Client: My target is bacterial 3-oxoacyl-ACP reductase: MNNAGITRDGLLVRMKDDDWDRVMETNLRGAFLMTRAAAKVMMRQKAGRIINIASVAGAMGNPGQANYSAAKAGLIGLTKSTARELAHWSILVNAVAPGLIETDMSAAIPEAAREALLAQVPLGRIGTAREVAEVVRFLAGDGAAYITGQVLHVNGGLYI

My starting design is a 68-residue minibinder: QSEESAEGVKEVQVESIEIRPRPGGFAVAVVRLLLPGGERLVLVVKRRAERIRSAVAAIVRELKELYQ

Predicted structure:
Amino acid sequence: MNNAGITRDGLLVRMKDDDWDRVMETNLRGAFLMTRAAAKVMMRQKAGRIINIASVAGAMGNPGQANYSAAKAGLIGLTKSTARELAHWSILVNAVAPGLIETDMSAAIPEAAREALLAQVPLGRIGTAREVAEVVRFLAGDGAAYITGQVLHVNGGLYI
Amino acid sequence: QSEESAEGVKEVQVESIEIRPRPGGFAVAVVRLLLPGGERLVLVVKRRAERIRSAVAAIVRELKELYQ
């Protein structure tokens, strides 16, 4: 008897259609629809920047599971495709993929649960809203004028 | 592009925030910002529905502070 069980909820062969559909609907279709709406307005202005901010990790789930991996790859693909099309109108399109950020946690969380979460992050701490905003400001600023179609992971090494 | 328009914007201005619920207990926010210097920025933020408002508020607050 091995001393570590494999969770059956994460296995491809046990993934329910609803689990797959939920991840695709929330991570890809939502981003597509809202990006399309934003693009239509900005194409008339022939200027601007779009930044998709979407954590693919959530508070739960195994980063190696097929639905999360597909959503991560899909966000990358959507970002690249949209960036190529909108570059003709001088619109930059990038994404920020946060990991565990302070806004995802209650200040009252028990110390033991906090330590367990921190153990999963190579940098050994939860990220801050300020750290996400710094990346957004960089992508919106002059230093990023030649950057489009990119996904910046702001996760302390959680998903490398 | 008008240089006066770009130089006239001194603070981050929130032009709109639209939040729409999505399946699975999630929501998506579209936040339209006008930045100092006149650049328009659209953030498309996805979070759990019970967290979306606080997440957007935190990012916008930090951005406003960074542009001061």

How does it sit?

Consultant: Its third strand pairs backbone to backbone with the target strand from Arg49 to Ile53, while its helix lies against the target helix from Ala129 to Arg137. All structures and outcomes here are computed, not measured, so real binding may differ.

Client: Round one is V44I. Binder Val44, on the pairing strand, touches target Met34 and Asn52. Is binding impaired?

Consultant: Not at all; predicted binding is enhanced, making this the incumbent. Ile44 keeps those contacts and adds target Thr35, so its extra methyl probably fills spare room.

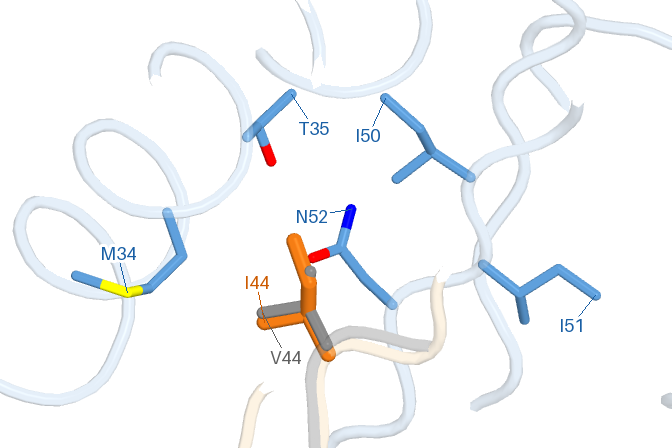
V44I near target Met34, Thr35 and Asn52, with the old side chain gray, the new orange and target residues blue. Only one of the repeated predictions is pictured each time, with dashes for its possible hydrogen bonds; the description keeps to bonds found in a majority of the models.

Client: Binder Leu41 touches target Arg49, Ile51 and Ala140; binder Glu62, on the helix, salt-bridges target Arg130. Would L41R+E62R outcompete the incumbent?

Consultant: No, it is predicted to lose heavily. The binder repositions, with Arg41 against target Ala31, Met34 and Asn52, and Arg62 against target Val41. Charging a greasy contact or reversing the bridge's charge could be responsible.

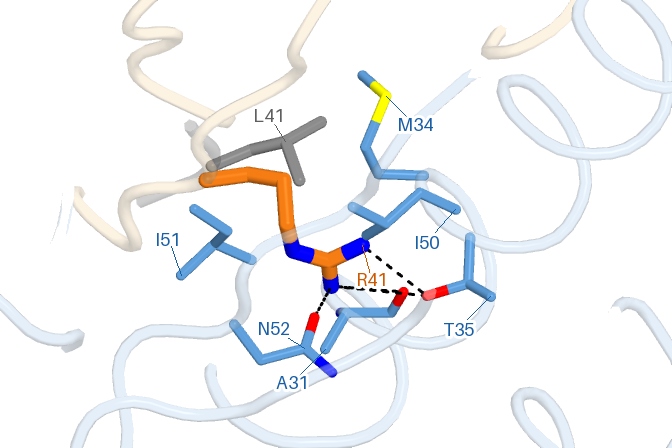
L41R near target Ala31, Met34 and Asn52, with the old binder overlaid on the new pose.

Client: Binder Arg47 salt-bridges target Asp104, and binder Ala58 grazes target Thr103. How does R47Q+A58G affect the bound state?

Consultant: The modelled state is greatly destabilised. Gln47 hydrogen-bonds to target Ser55 and Asp104, while Gly58 makes no lasting contact. The lost charge pair may matter, as may glycine loosening the helix.

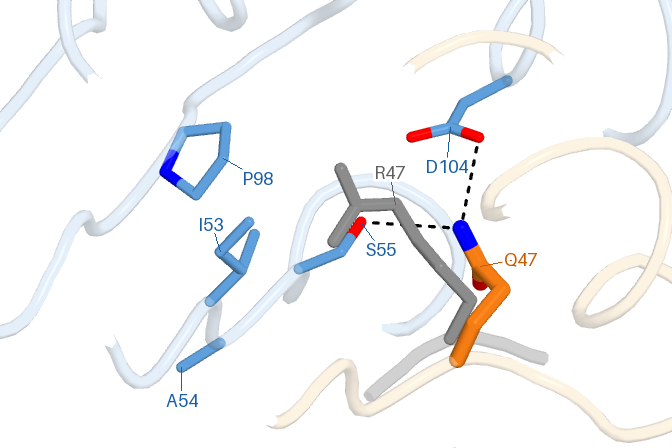
R47Q near target Ser55 and Asp104.

Client: Binder Pro23, in a loop, touches target Glu25. On the binder strand, Glu39 salt-bridges target Arg49 and Lys46 hydrogen-bonds to target Asn27. Does P23A+E39R+K46Q improve, impair or maintain binding?

Consultant: It improves predicted binding, and all three edits stay. Ala23 brushes target Arg22, and Gln46 bonds to target Asn27's backbone. Arg39, despite nearing positive target Arg49, bridges to target Asp142 and bonds to target Ala140's backbone. These links may help, but no edit is isolated.

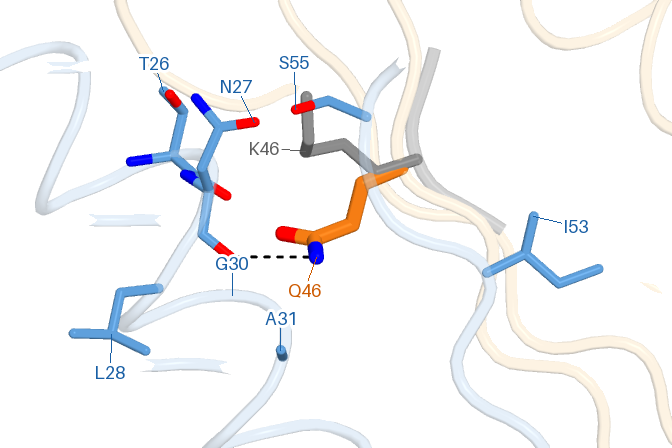
K46Q near target Asn27 and Ala31.

Client: Binder Val45 touches target Ile53, Gln46 meets target Asn27, and Leu63 rests on target Val136 and Arg137. Rate V45G+Q46F+L63Q.

Consultant: Very harmful, the prediction says. Gly45 hardly reaches its partner, Phe46 extends to target Tyr68 and Lys72, and polar Gln63 meets target Val136. Thinner hydrophobic packing and a floppier strand are plausible causes.

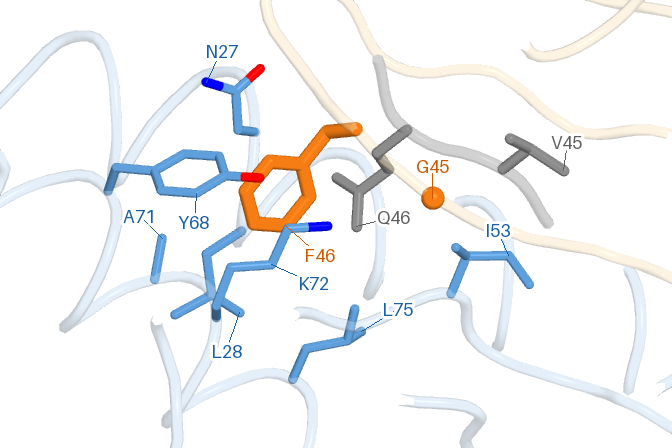
V45G+Q46F near target Ile53, Tyr68 and Lys72.

Client: Binder Arg51, in a loop, touches target Ser106, and Ala58 skims target Thr103 and Ala129. Is binding impaired by R51L+A58L?

Consultant: No, predicted binding is preserved, and the incumbent stays. Leu51 only brushes target Thr103, while Leu58 settles against target Glu102, Thr103 and Ala129. Loss and gain may cancel.

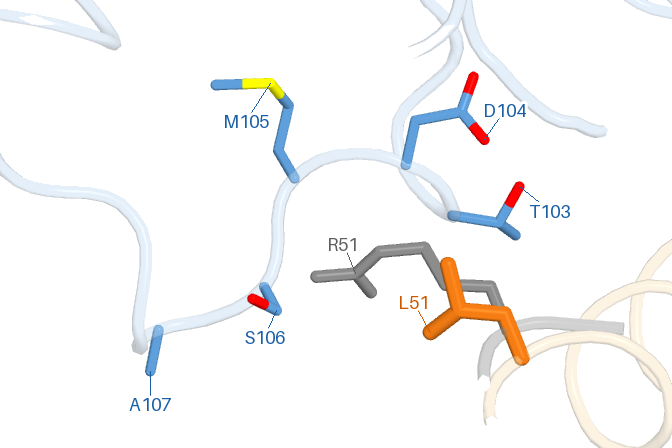
R51L near target Thr103 and Ser106.

Client: Binder Val30 touches target Met34, and Arg40 pairs its backbone with target Arg49. Would V30I+R40M outcompete the incumbent?

Consultant: Plausibly not; they are predicted to be evenly matched, so neither edit stays. Both contacts persist, and Met40 adds target Met42 and Gln45 without evident benefit.

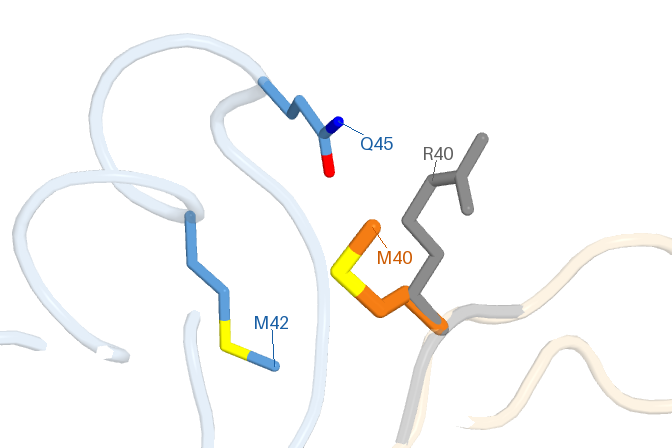
R40M near target Met42 and Gln45.

Client: Binder Leu35 grazes target Ala140, while binder Arg47 and Glu62 bridge to target Asp104 and Arg130. What does L35K+R47G+E62F do to the bound state?

Consultant: It is strongly destabilised in the model. Phe62 still touches target Arg130, but both bridges vanish, as does binder Arg39's to target Asp142. Lys35 also nears positive target Arg49. Poorer charge matching probably contributes.

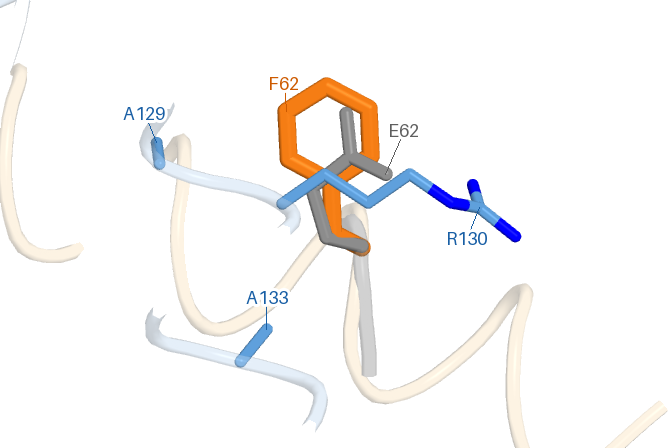
E62F near target Ala129 and Arg130.

Client: Binder Arg22, in a loop, bridges to target Glu25 but sits near target Arg29. Ala55, on the binder helix, skims target Thr103. Estimate the effect of R22G+A55N.

Consultant: It improves expected binding and becomes the incumbent. Gly22 brushes target Thr26, and Asn55 hydrogen-bonds to target Thr103 and Asp104. The new bonds, relief from repulsion, or both could explain it.

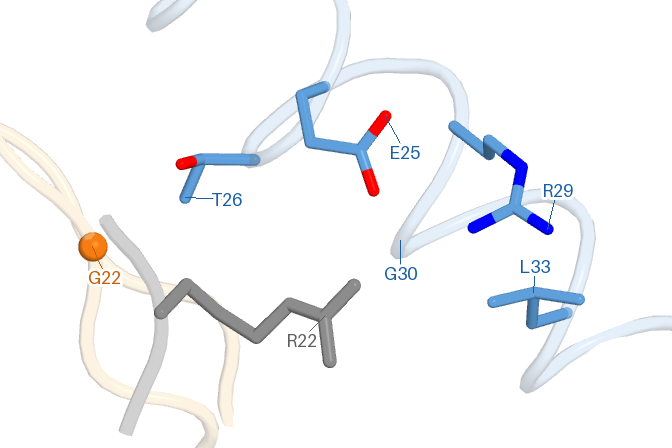
R22G near target Glu25, Thr26 and Arg29.

Client: Binder Glu62 touches target Ala129 besides bridging to target Arg130. Rate E62T alone.

Consultant: Harmful to predicted binding. Thr62 touches target Arg130 and Ala133 but carries no charge. Arginine and phenylalanine here also appear in losing designs, which suggests the salt bridge matters.

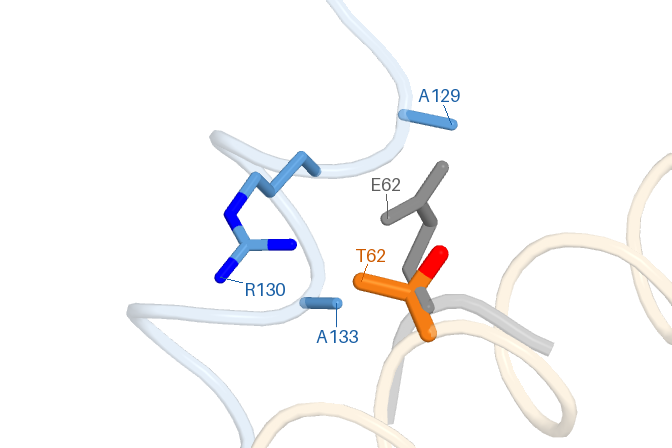
E62T near target Ala129, Arg130 and Ala133.

Client: Binder Leu43 lies on target Ile51 and Ile53, and Leu63 on target Val136 and Arg137. Is binding impaired by L43R+L63E?

Consultant: Yes, predicted binding is severely impaired. The binder sits differently, and neither new residue holds a contact. These largely greasy patches probably tolerate charge poorly.

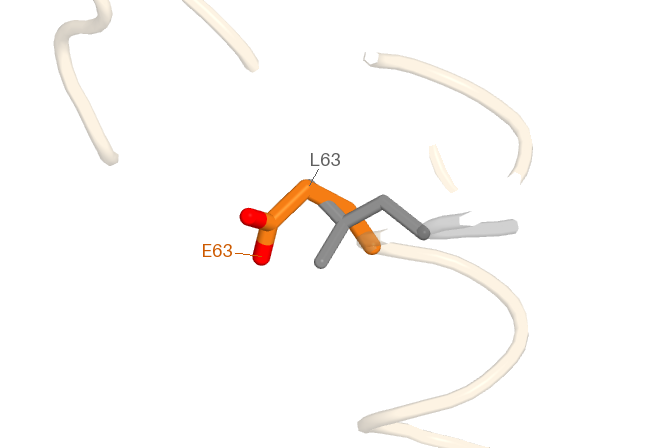
L63E, with the old binder overlaid on the new pose and no target residue near enough to draw.

Client: Binder Val45 rests on target Ile53. Would V45F outcompete the incumbent?

Consultant: Plausibly not; the models look evenly matched, so valine stays. Phe45 touches the same residue, suggesting there is room for a ring but little to gain.

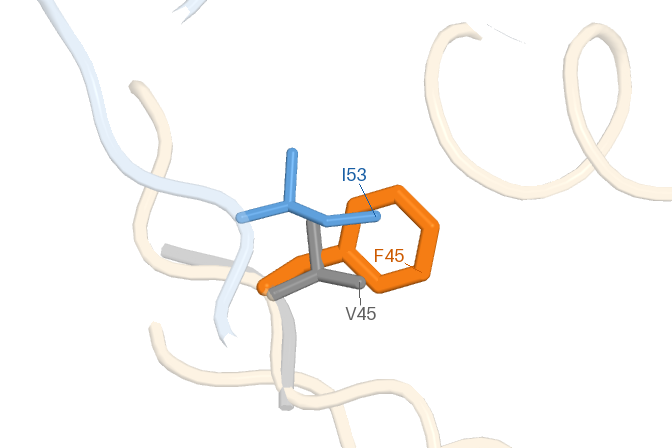
V45F near target Ile53.

Client: Binder Ala23 touches target Arg22, Gln46 bonds to target Asn27, and Arg51 to target Thr103 and Ser106. How would you characterise the bound state with A23P+Q46R+R51E?

Consultant: Destabilised, according to the prediction. Pro23 and Arg46 keep those partners, but Glu51 loses its bonds and approaches negative target Asp104, which no longer bonds to binder Asn55. Repulsion may contribute.

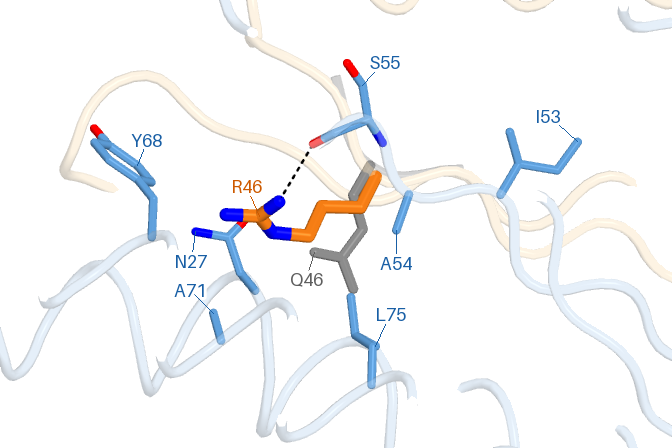
Q46R near target Asn27, Ala54 and Ser55.

Client: Binder Leu41 sits against target Arg49, Ile51 and Ala140, and Leu66 against target Arg130, Ala133, Glu134 and Arg137. Does L41F+L66P improve, impair or maintain binding?

Consultant: It greatly impairs predicted binding. Phe41 keeps its partners, but Pro66 disengages and binder Glu65 loses its bridge to target Arg130. Proline may distort the helix, though the ring could also cost something.

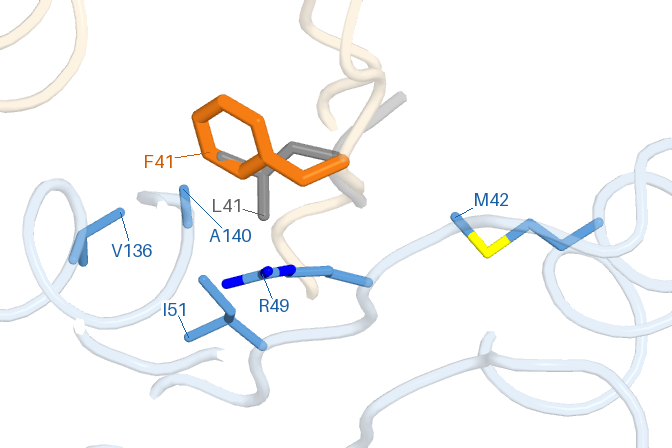
L41F near target Arg49, Ile51 and Ala140.

Client: This round changes only binder Leu41, in that same patch. Rate L41Y.

Consultant: Very harmful, by prediction. The binder cannot be placed reliably, so no contacts explain it. Every replacement tried here appears in a losing design, hinting that leucine's size and greasiness suit the site.

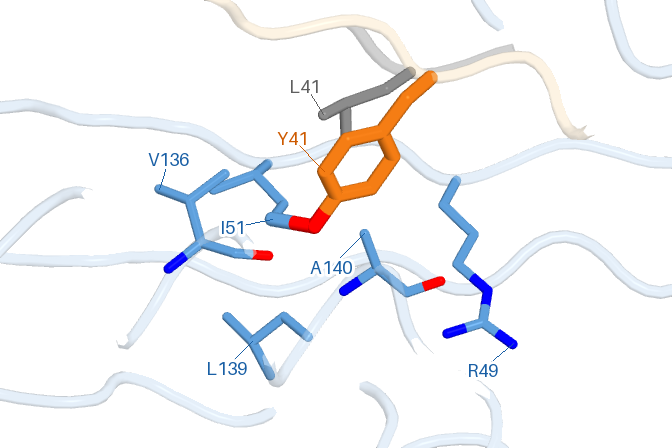
L41Y near target Arg49, Ile51 and Ala140.

Client: Binder Leu35 and Ser54 lightly brush target Ala140 and Thr103, respectively. Is binding impaired by L35T+S54D?

Consultant: No, modelled binding is preserved, and the incumbent stands. Thr35 still grazes its partner, and Asp54 has no lasting contact. Both positions seem peripheral.

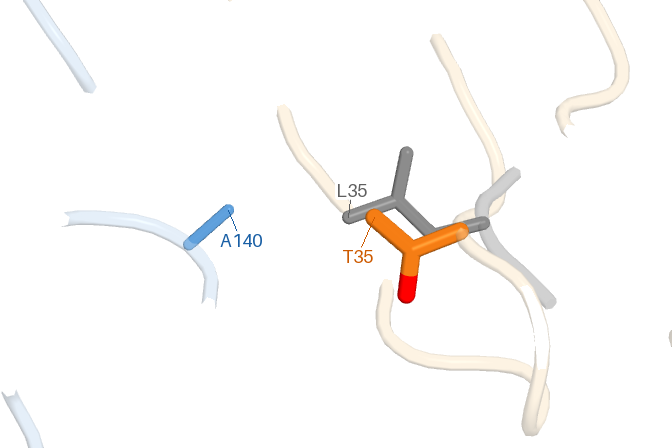
L35T near target Ala140.

Client: Which design is best overall?

Consultant: The one carrying R22G+P23A+E39R+V44I+K46Q+A55N, predicted to bind far better than the start, with a confidently modelled interface: QSEESAEGVKEVQVESIEIRPGAGGFAVAVVRLLLPGGRRLVLIVQRRAERIRSNVAAIVRELKELYQ

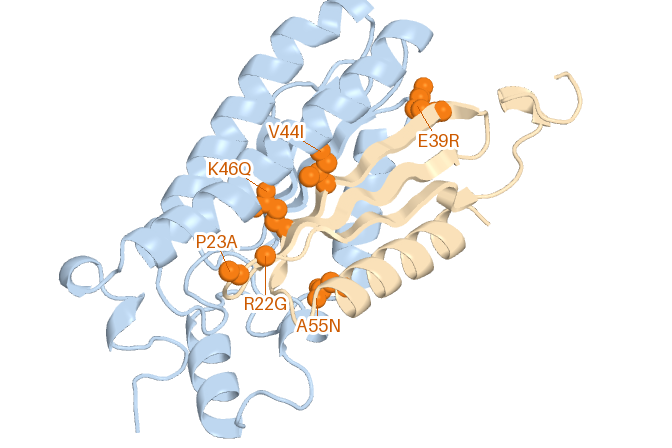
The final complex, with the target pale blue, the binder pale orange and changed side chains as orange spheres.

Client: What does this target want from a binder?

Consultant: The predictions favor a paired strand with hydrophobic side chains: binder Leu41, Val42, Leu43 and Ile44, with valine or phenylalanine at 45. On the binder helix, they favor Leu63 and Leu66 for packing, with acidic Glu62 and Glu65 facing target Arg130.

Around that core, they favor polar partners: binder Arg39 for target Asp142, binder Gln46 for target Asn27, and binder Arg47, Arg51 and Asn55 around target Asp104, though this evidence comes from combined edits. They argue against charges on the greasy patches, tyrosine at binder position 41, an acid beside target Asp104, and probably glycine or proline within the contacting strand and helix.